# A nanobody against an archaeal lipoate–protein ligase

The binder covers a patch of helices and loops on an archaeal lipoate–protein ligase, where exposed hydrophobic side chains lie among acidic and basic ones.

Target sequence: MIGMASKKVLNGKLVTVLIDYHDMIRKIRISGDFFIHPEESINEIEEFLVGLDVRLEKEVIEYKLRNFIRMRDIKLIGFDEEDLTNVIKEAVK

Starting nanobody: EVQLVESGGGTVQPGGSLRLSCEVSGTIFRIYMMGWDRQAPGKQRELVATINIGGRPFYADSVKGRFAISRDKDKNTVYLEMNNLKPEDTAVYYCDVIYDLRGSDSAYLSWGQGTQVTVSS

Co-folded model of the target and the binder:
Amino acid sequence: MIGMASKKVLNGKLVTVLIDYHDMIRKIRISGDFFIHPEESINEIEEFLVGLDVRLEKEVIEYKLRNFIRMRDIKLIGFDEEDLTNVIKEAVK
Amino acid sequence: EVQLVESGGGTVQPGGSLRLSCEVSGTIFRIYMMGWDRQAPGKQRELVATINIGGRPFYADSVKGRFAISRDKDKNTVYLEMNNLKPEDTAVYYCDVIYDLRGSDSAYLSWGQGTQVTVSS
């Protein structure tokens, strides 16, 4: 299945996801006018999310994202882990 | 009904090696993602290694090049090979697993009970 969602984060940036999924994410693309440092880290996040089950509670997805982002020392500017999780959950409704 | 059995912890000298294992059993349908967290006394639990369903590993910078995560899909087991261990690696190590159950519309995250790794001279 293909899902898509966008959210303009309050006092932040536009975050868009395009998700190919079947129970789990098979492929995800995250785009928008946000900043991420290092810039290439967006690809690491996209690859990390492959295989994540979209039926997980959003708090579990957010926890895994936060731990990964901390583990890889990634800086998100204009959105946070909760924002991304909300857009993912919206895209797979 | 799902059990995570961790093993392989212990005490070693600096520069030593250990291999942790975590076997997942029960009424599991699929395992999506497996990883290892650790928690040292007085510190927050941190993710040190994870492996996605496609078999791609990710590591914290503090363990990269020293630790290797792998999984055996036939046995629902995740491993952490720890080499060149340092005193700062001393912690309780927990496996974490994302899975679903046969007949369920939901997925779950579970942790093991933890296994102690101590690196001391």
């Amino acid at each position: 299945m293909i899902g898509m969602a966008s959210k303009k984060v309050l006092n932040g940036k536009l975050v868009t996801v395009l998700i190919d999924y079947h129970d789990m994410i098979r492929k995800i693309r995250i785009s928008g006018d946000f900043f991420i440092h290092p810039e290439e880290s967006i690809n690491e996040i996209e690859e990390f999310l492959v295989g994540l089950d979209v039926r997980l509670e959003k708090e579990v997805i957010e926890y895994k994202l936060r731990n990964f982002i901390r583990m890889r020392d990634i800086k998100l500017i204009g959105f946070d882990e909760e924002d991304l999780t909300n857009v993912i959950k919206e895209a797979v409704k | 009904e799902v059990q995570l059995v961790e093993s392989g912890g212990g005490t070693v000298q600096p520069g030593g090696s250990l291999r942790l294992s975590c076997e997942v059993s029960g009424t599991i349908f699929r395992i999506y993602m497996m990883g290892w967290d650790r928690q040292a006394p007085g510190k927050q639990r941190e993710l040190v290694a994870t492996i996605n369903i496609g078999g791609r590993p990710f590591y914290a910078d503090s363990v990269k090049g020293r630790f290797a995560i792998s999984r055996d899909k036939d046995k629902n087991t995740v491993y952490l090979e720890m080499n060149n261990l340092k005193p700062e690696d001393t912690a309780v190590y927990y496996c974490d697993v994302i899975y679903d159950l046969r007949g369920s519309d939901s997925a779950y995250l579970s942790w093991g009970q933890g296994t102690q790794v101590t690196v001391s001279s």

All structures and binding changes here come from computation, and none has been measured in the lab. Numbering runs sequentially along each chain and follows no antibody scheme. Each variant makes one replacement in the nanobody and is compared with the current lead, initially the starting design.

## CDR3 and the target's R55–K64 stretch

The S106->Y variant is predicted to engage the target more strongly. Serine and tyrosine both only graze target R55, so direct contact does not explain the gain. Elsewhere, binder R30 is no longer close to R55, which may relieve repulsion between the two positive charges. Y106 is carried forward.

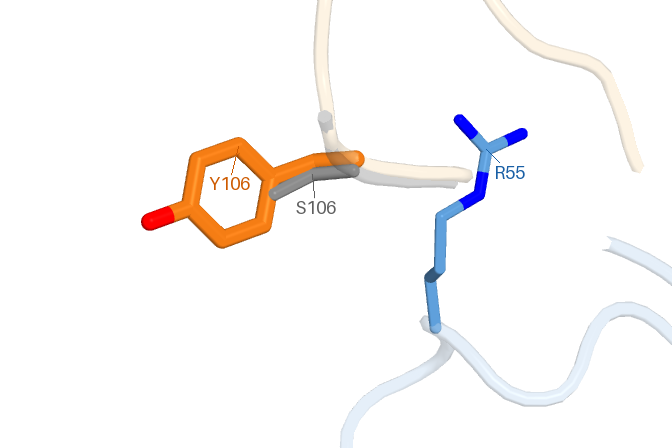
S106->Y beside target R55, with the old side chain gray, the new one orange and target residues blue, as in all the close-ups. Only one of the repeated predictions is pictured each time, with dashes for its possible hydrogen bonds; only those that persist from model to model count as bonds in the text.

With I98->R, predicted binding deteriorates sharply relative to the current lead. Isoleucine rests against target L56 and K64, while the arginine variant has no reliable modelled position. A long, positive side chain probably suits neither the leucine nor the lysine. I98 stays.

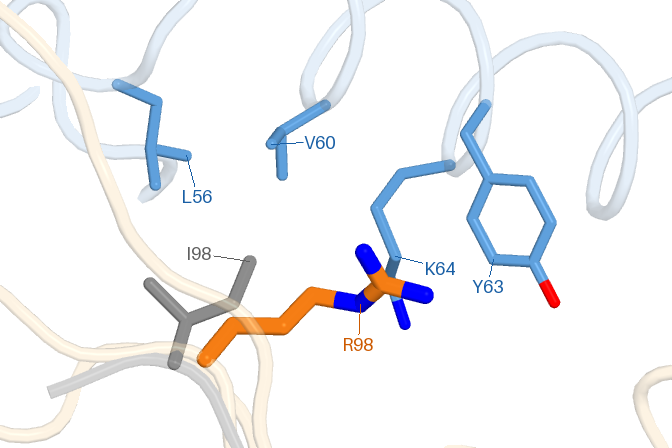
I98->R overlaid on the lead's pose, with target L56, V60, Y63 and K64.

## CDR1 and CDR2 across the central patch

For F58->L, computed binding is much lower. The phenylalanine lies against target E47, F48 and F68, and with leucine the complex cannot be placed with confidence. Leucine is hydrophobic too, but may lack the broad, flat face needed to cover two aromatic neighbors.

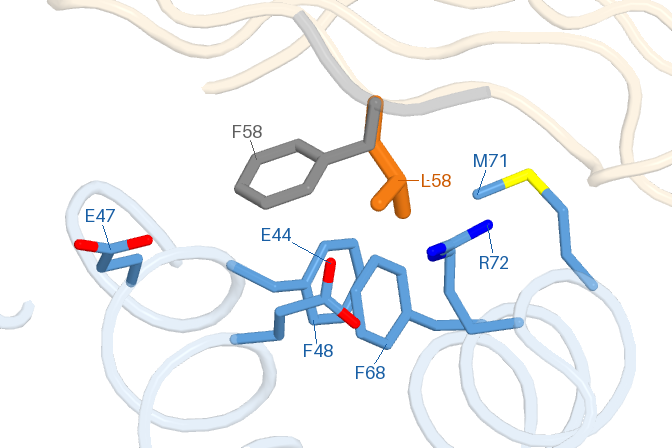
F58->L overlaid on the lead's pose, with target E47, F48 and F68.

The M33->F variant is dropped, as it is predicted to bind far worse. Methionine packs against target F48, and the variant yields no dependable pose. A flexible chain can adapt to that surface, whereas a rigid ring may crowd it.

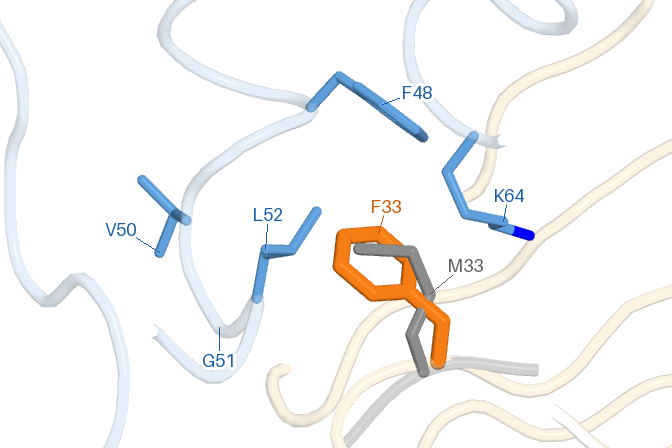
M33->F overlaid on the lead's pose, with target F48, L52 and K64.

The model says Y32->R greatly weakens the interface. Tyrosine does two jobs, packing against target M24 and D53 and hydrogen bonding to D53 and R55. The arginine variant's placement is uncertain. Although arginine could pair with D53, it gives up the ring and would bring positive charge toward R55, which may account for the loss.

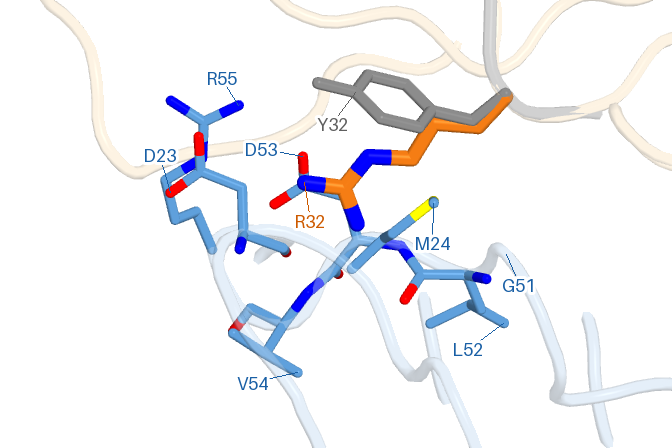
Y32->R overlaid on the lead's pose, with target M24, D53 and R55.

When N52->F goes into the binder, predicted affinity falls steeply. Asparagine donates a hydrogen bond to the backbone of target E47. The variant has no trustworthy pose, and a plausible cause is that the ring is too bulky so near the target's main chain.

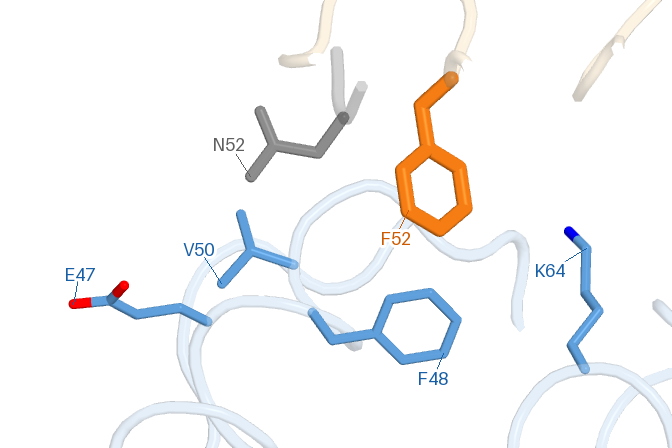
N52->F with target E47, F48 and V50.

The F58->I variant's engagement with the target likely fades a great deal. Its binding position is unresolved, so nothing clearly replaces the packing on target E47, F48 and F68. Isoleucine fares like leucine, suggesting that hydrophobicity alone is not enough here.

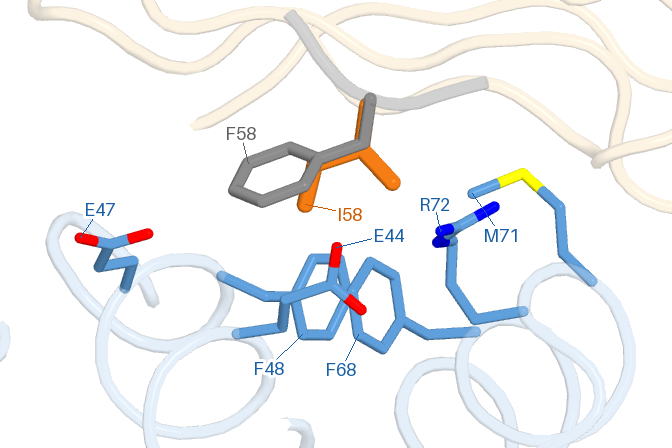
F58->I overlaid on the lead's pose, with target E47, F48 and F68.

## The tip and flank of CDR2

With Y59->M, modelled binding deteriorates severely, and no convincing pose emerges. Y59 hydrogen bonds to target R72 through its backbone, which methionine could also do, so that contact does not explain the result. The tyrosine side chain may help hold this part of the nanobody in shape.

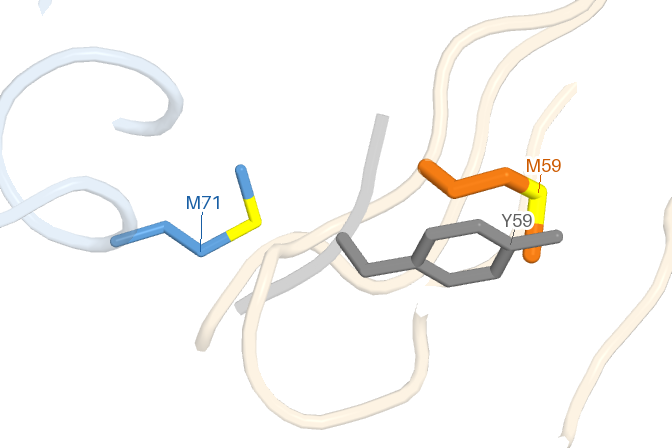
Y59->M beside target M71.

For G54->F, predicted binding is higher. Glycine makes no consistent contact, whereas phenylalanine packs against target V50, probably covering hydrophobic surface that was unused. The hydrogen bond from binder N52 to target E47 disappears, so that bond is evidently dispensable in this setting. F54 joins Y106 in the current lead.

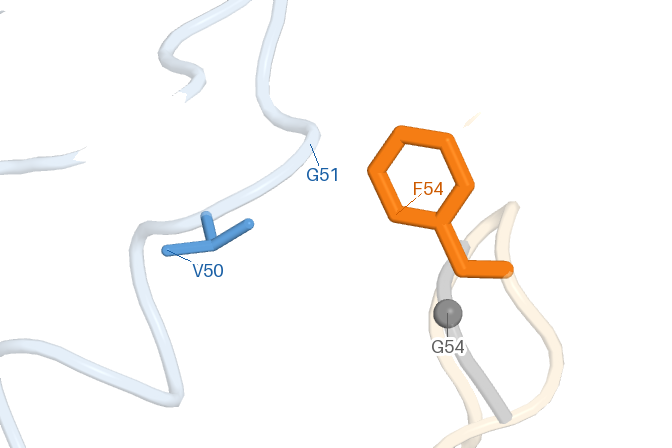
G54->F with target V50 and G51.

The Y59->F variant is predicted to bind worse and is set aside. The backbone hydrogen bond to target R72 survives, so the contacts again leave the decline unexplained. Phenylalanine costs less than methionine did on the earlier lead, hinting that both the ring and its hydroxyl contribute.

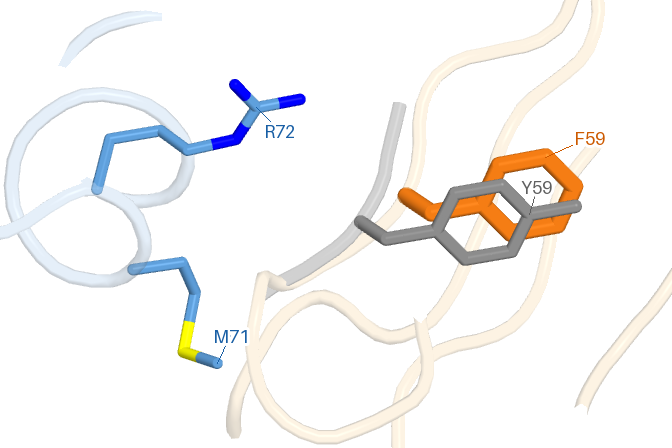
Y59->F with target M71 and R72.

## Polar contacts at target D53 and E47

The model says A107->S strengthens the interface. Alanine packs on target L56, while serine lies against target D53 and hydrogen bonds to it. A hydroxyl is a natural partner for that carboxylate and adds little bulk. Binder R30 also gains packing on target M24, which may contribute. S107 is carried forward with F54 and Y106.

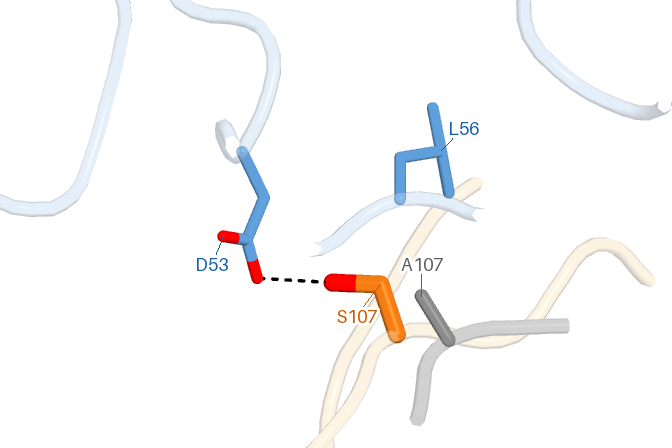
A107->S with target D53 and L56.

Putting N52->D into the binder makes predicted affinity plunge, leaving no reliable pose. In the current lead, N52 only brushes target E47 and V50, yet this replacement of nearly identical size is not tolerated. Repulsion from E47 is a reasonable explanation. Together with N52->F, it suggests that the position needs a compact, uncharged residue.

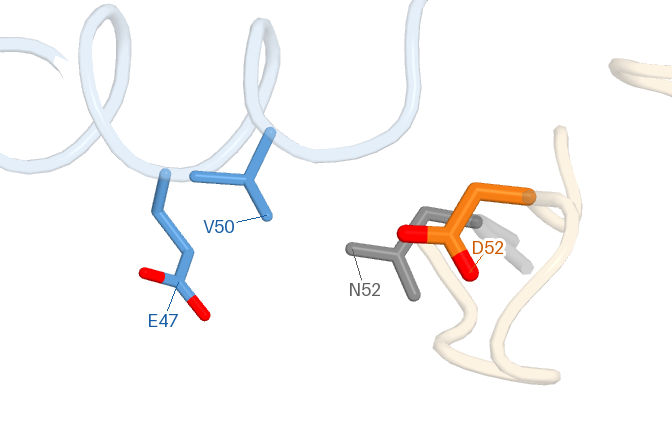
N52->D with target E47 and V50.

The R56->H variant's engagement with the target likely remains steady. Arginine forms a salt bridge with target E47, which histidine hardly reaches. The bridge therefore seems to add little, perhaps because water competes for both charges. With no gain, R56 stays.

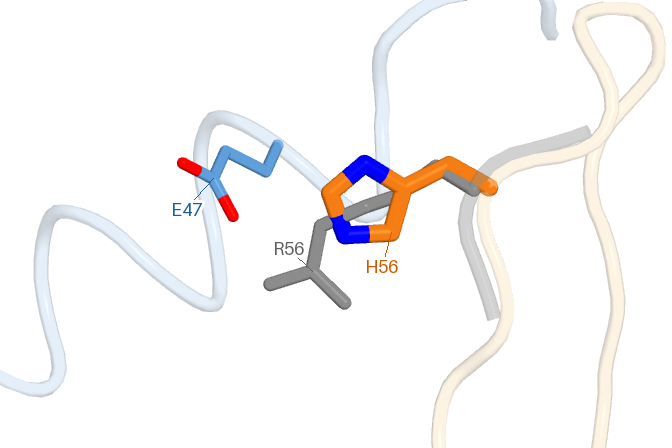
R56->H beside target E47.

## Packing in CDR2 and contacts along CDR3

When F58->I is applied to the updated lead, predicted binding again deteriorates drastically. Phenylalanine still meets target E47, F48 and F68, and the isoleucine variant again lacks a settled pose. The additions of F54 and S107 do not appear to compensate for losing this ring.

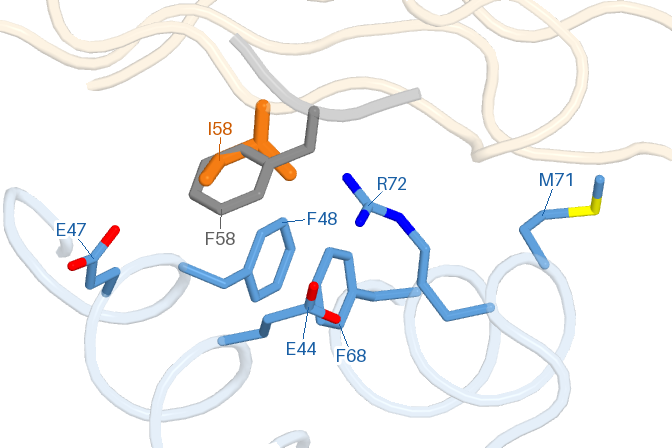
F58->I with target E47, F48 and F68.

For I98->A, computed binding is far lower. Alanine loses isoleucine's packing on target L56 and scarcely reaches target K64.

The wider interface shifts as well. Binder R30, M33 and T50 lose their packing on target M24, L52 and F48, respectively. Binder Y32 gains target L56, F54 gains target G51, and S107 hydrogen bonds to the backbone of target E57, but these contacts do not make up the difference. With the arginine result, this suggests that position 98 needs a medium-sized hydrophobic group to seat the binder.

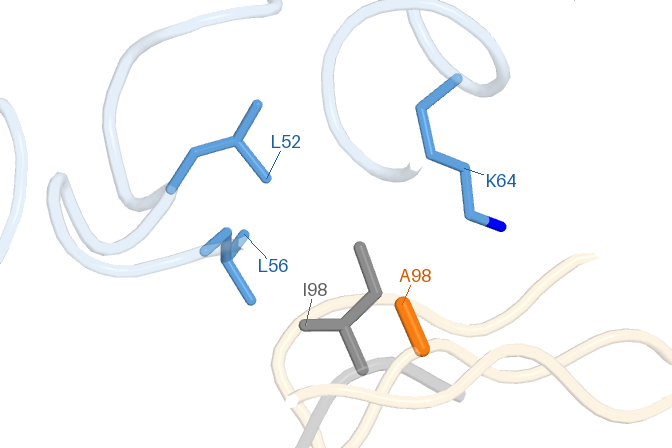
I98->A with target L52, L56 and K64.

The D105->E variant brings no predicted gain or loss. Both residues hydrogen bond to target R55 through their backbone, so lengthening the side chain while keeping its charge plausibly changes little. D105 stays.

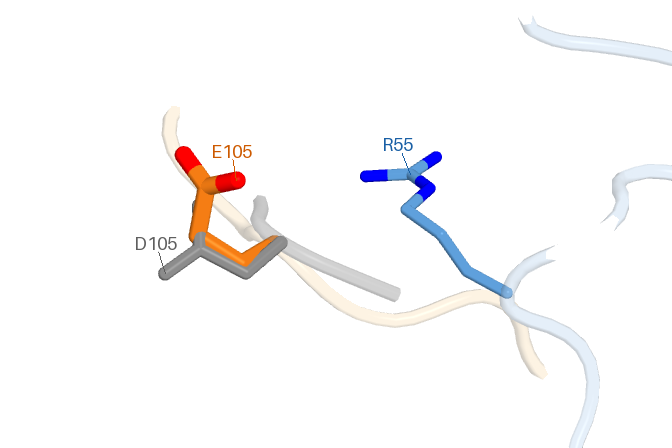
D105->E beside target R55.

## The resulting complex

The best design carries G54->F + S106->Y + A107->S. It is predicted to bind far better than the starting nanobody, and its interface is modelled with confidence.

Final nanobody: EVQLVESGGGTVQPGGSLRLSCEVSGTIFRIYMMGWDRQAPGKQRELVATINIFGRPFYADSVKGRFAISRDKDKNTVYLEMNNLKPEDTAVYYCDVIYDLRGSDYSYLSWGQGTQVTVSS

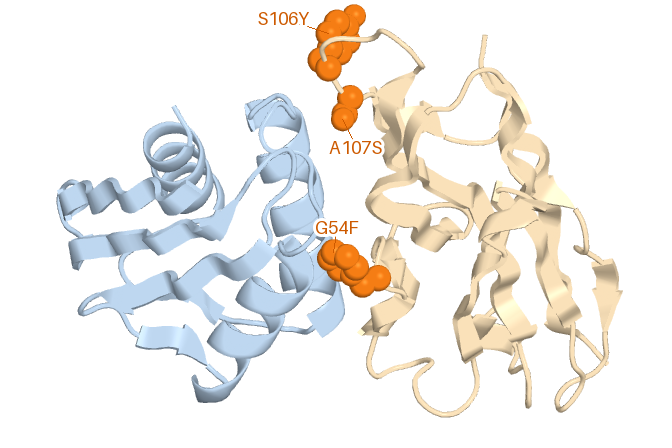
The whole final complex, with the target pale blue, the binder pale orange and side chains that differ from the start shown as orange spheres.

## What this target wants

The predictions favor a closely fitted hydrophobic center: aromatic F58 against target F48 and F68, flexible M33 against target F48 and L52, and branched I98 against target L56 and K64. Y32 supplies a ring for target M24 and a hydroxyl for target D53. Binder positions 52 and 59 are sensitive despite little side-chain contact, favoring compact, neutral asparagine and tyrosine, respectively.

Around that center, the predictions reward a hydrophobic ring at binder position 54 to cover target V50 and a small hydrogen-bond donor at 107 for target D53. Tyrosine is preferred over serine at 106, possibly for indirect reasons. Position 56 tolerates histidine and 105 tolerates glutamate.

The predictions argue against arginine at binder position 32 or 98, alanine at 98, leucine or isoleucine at 58, a bulky ring at 33 or 52, negative charge at 52, and removing the ring or hydroxyl of Y59.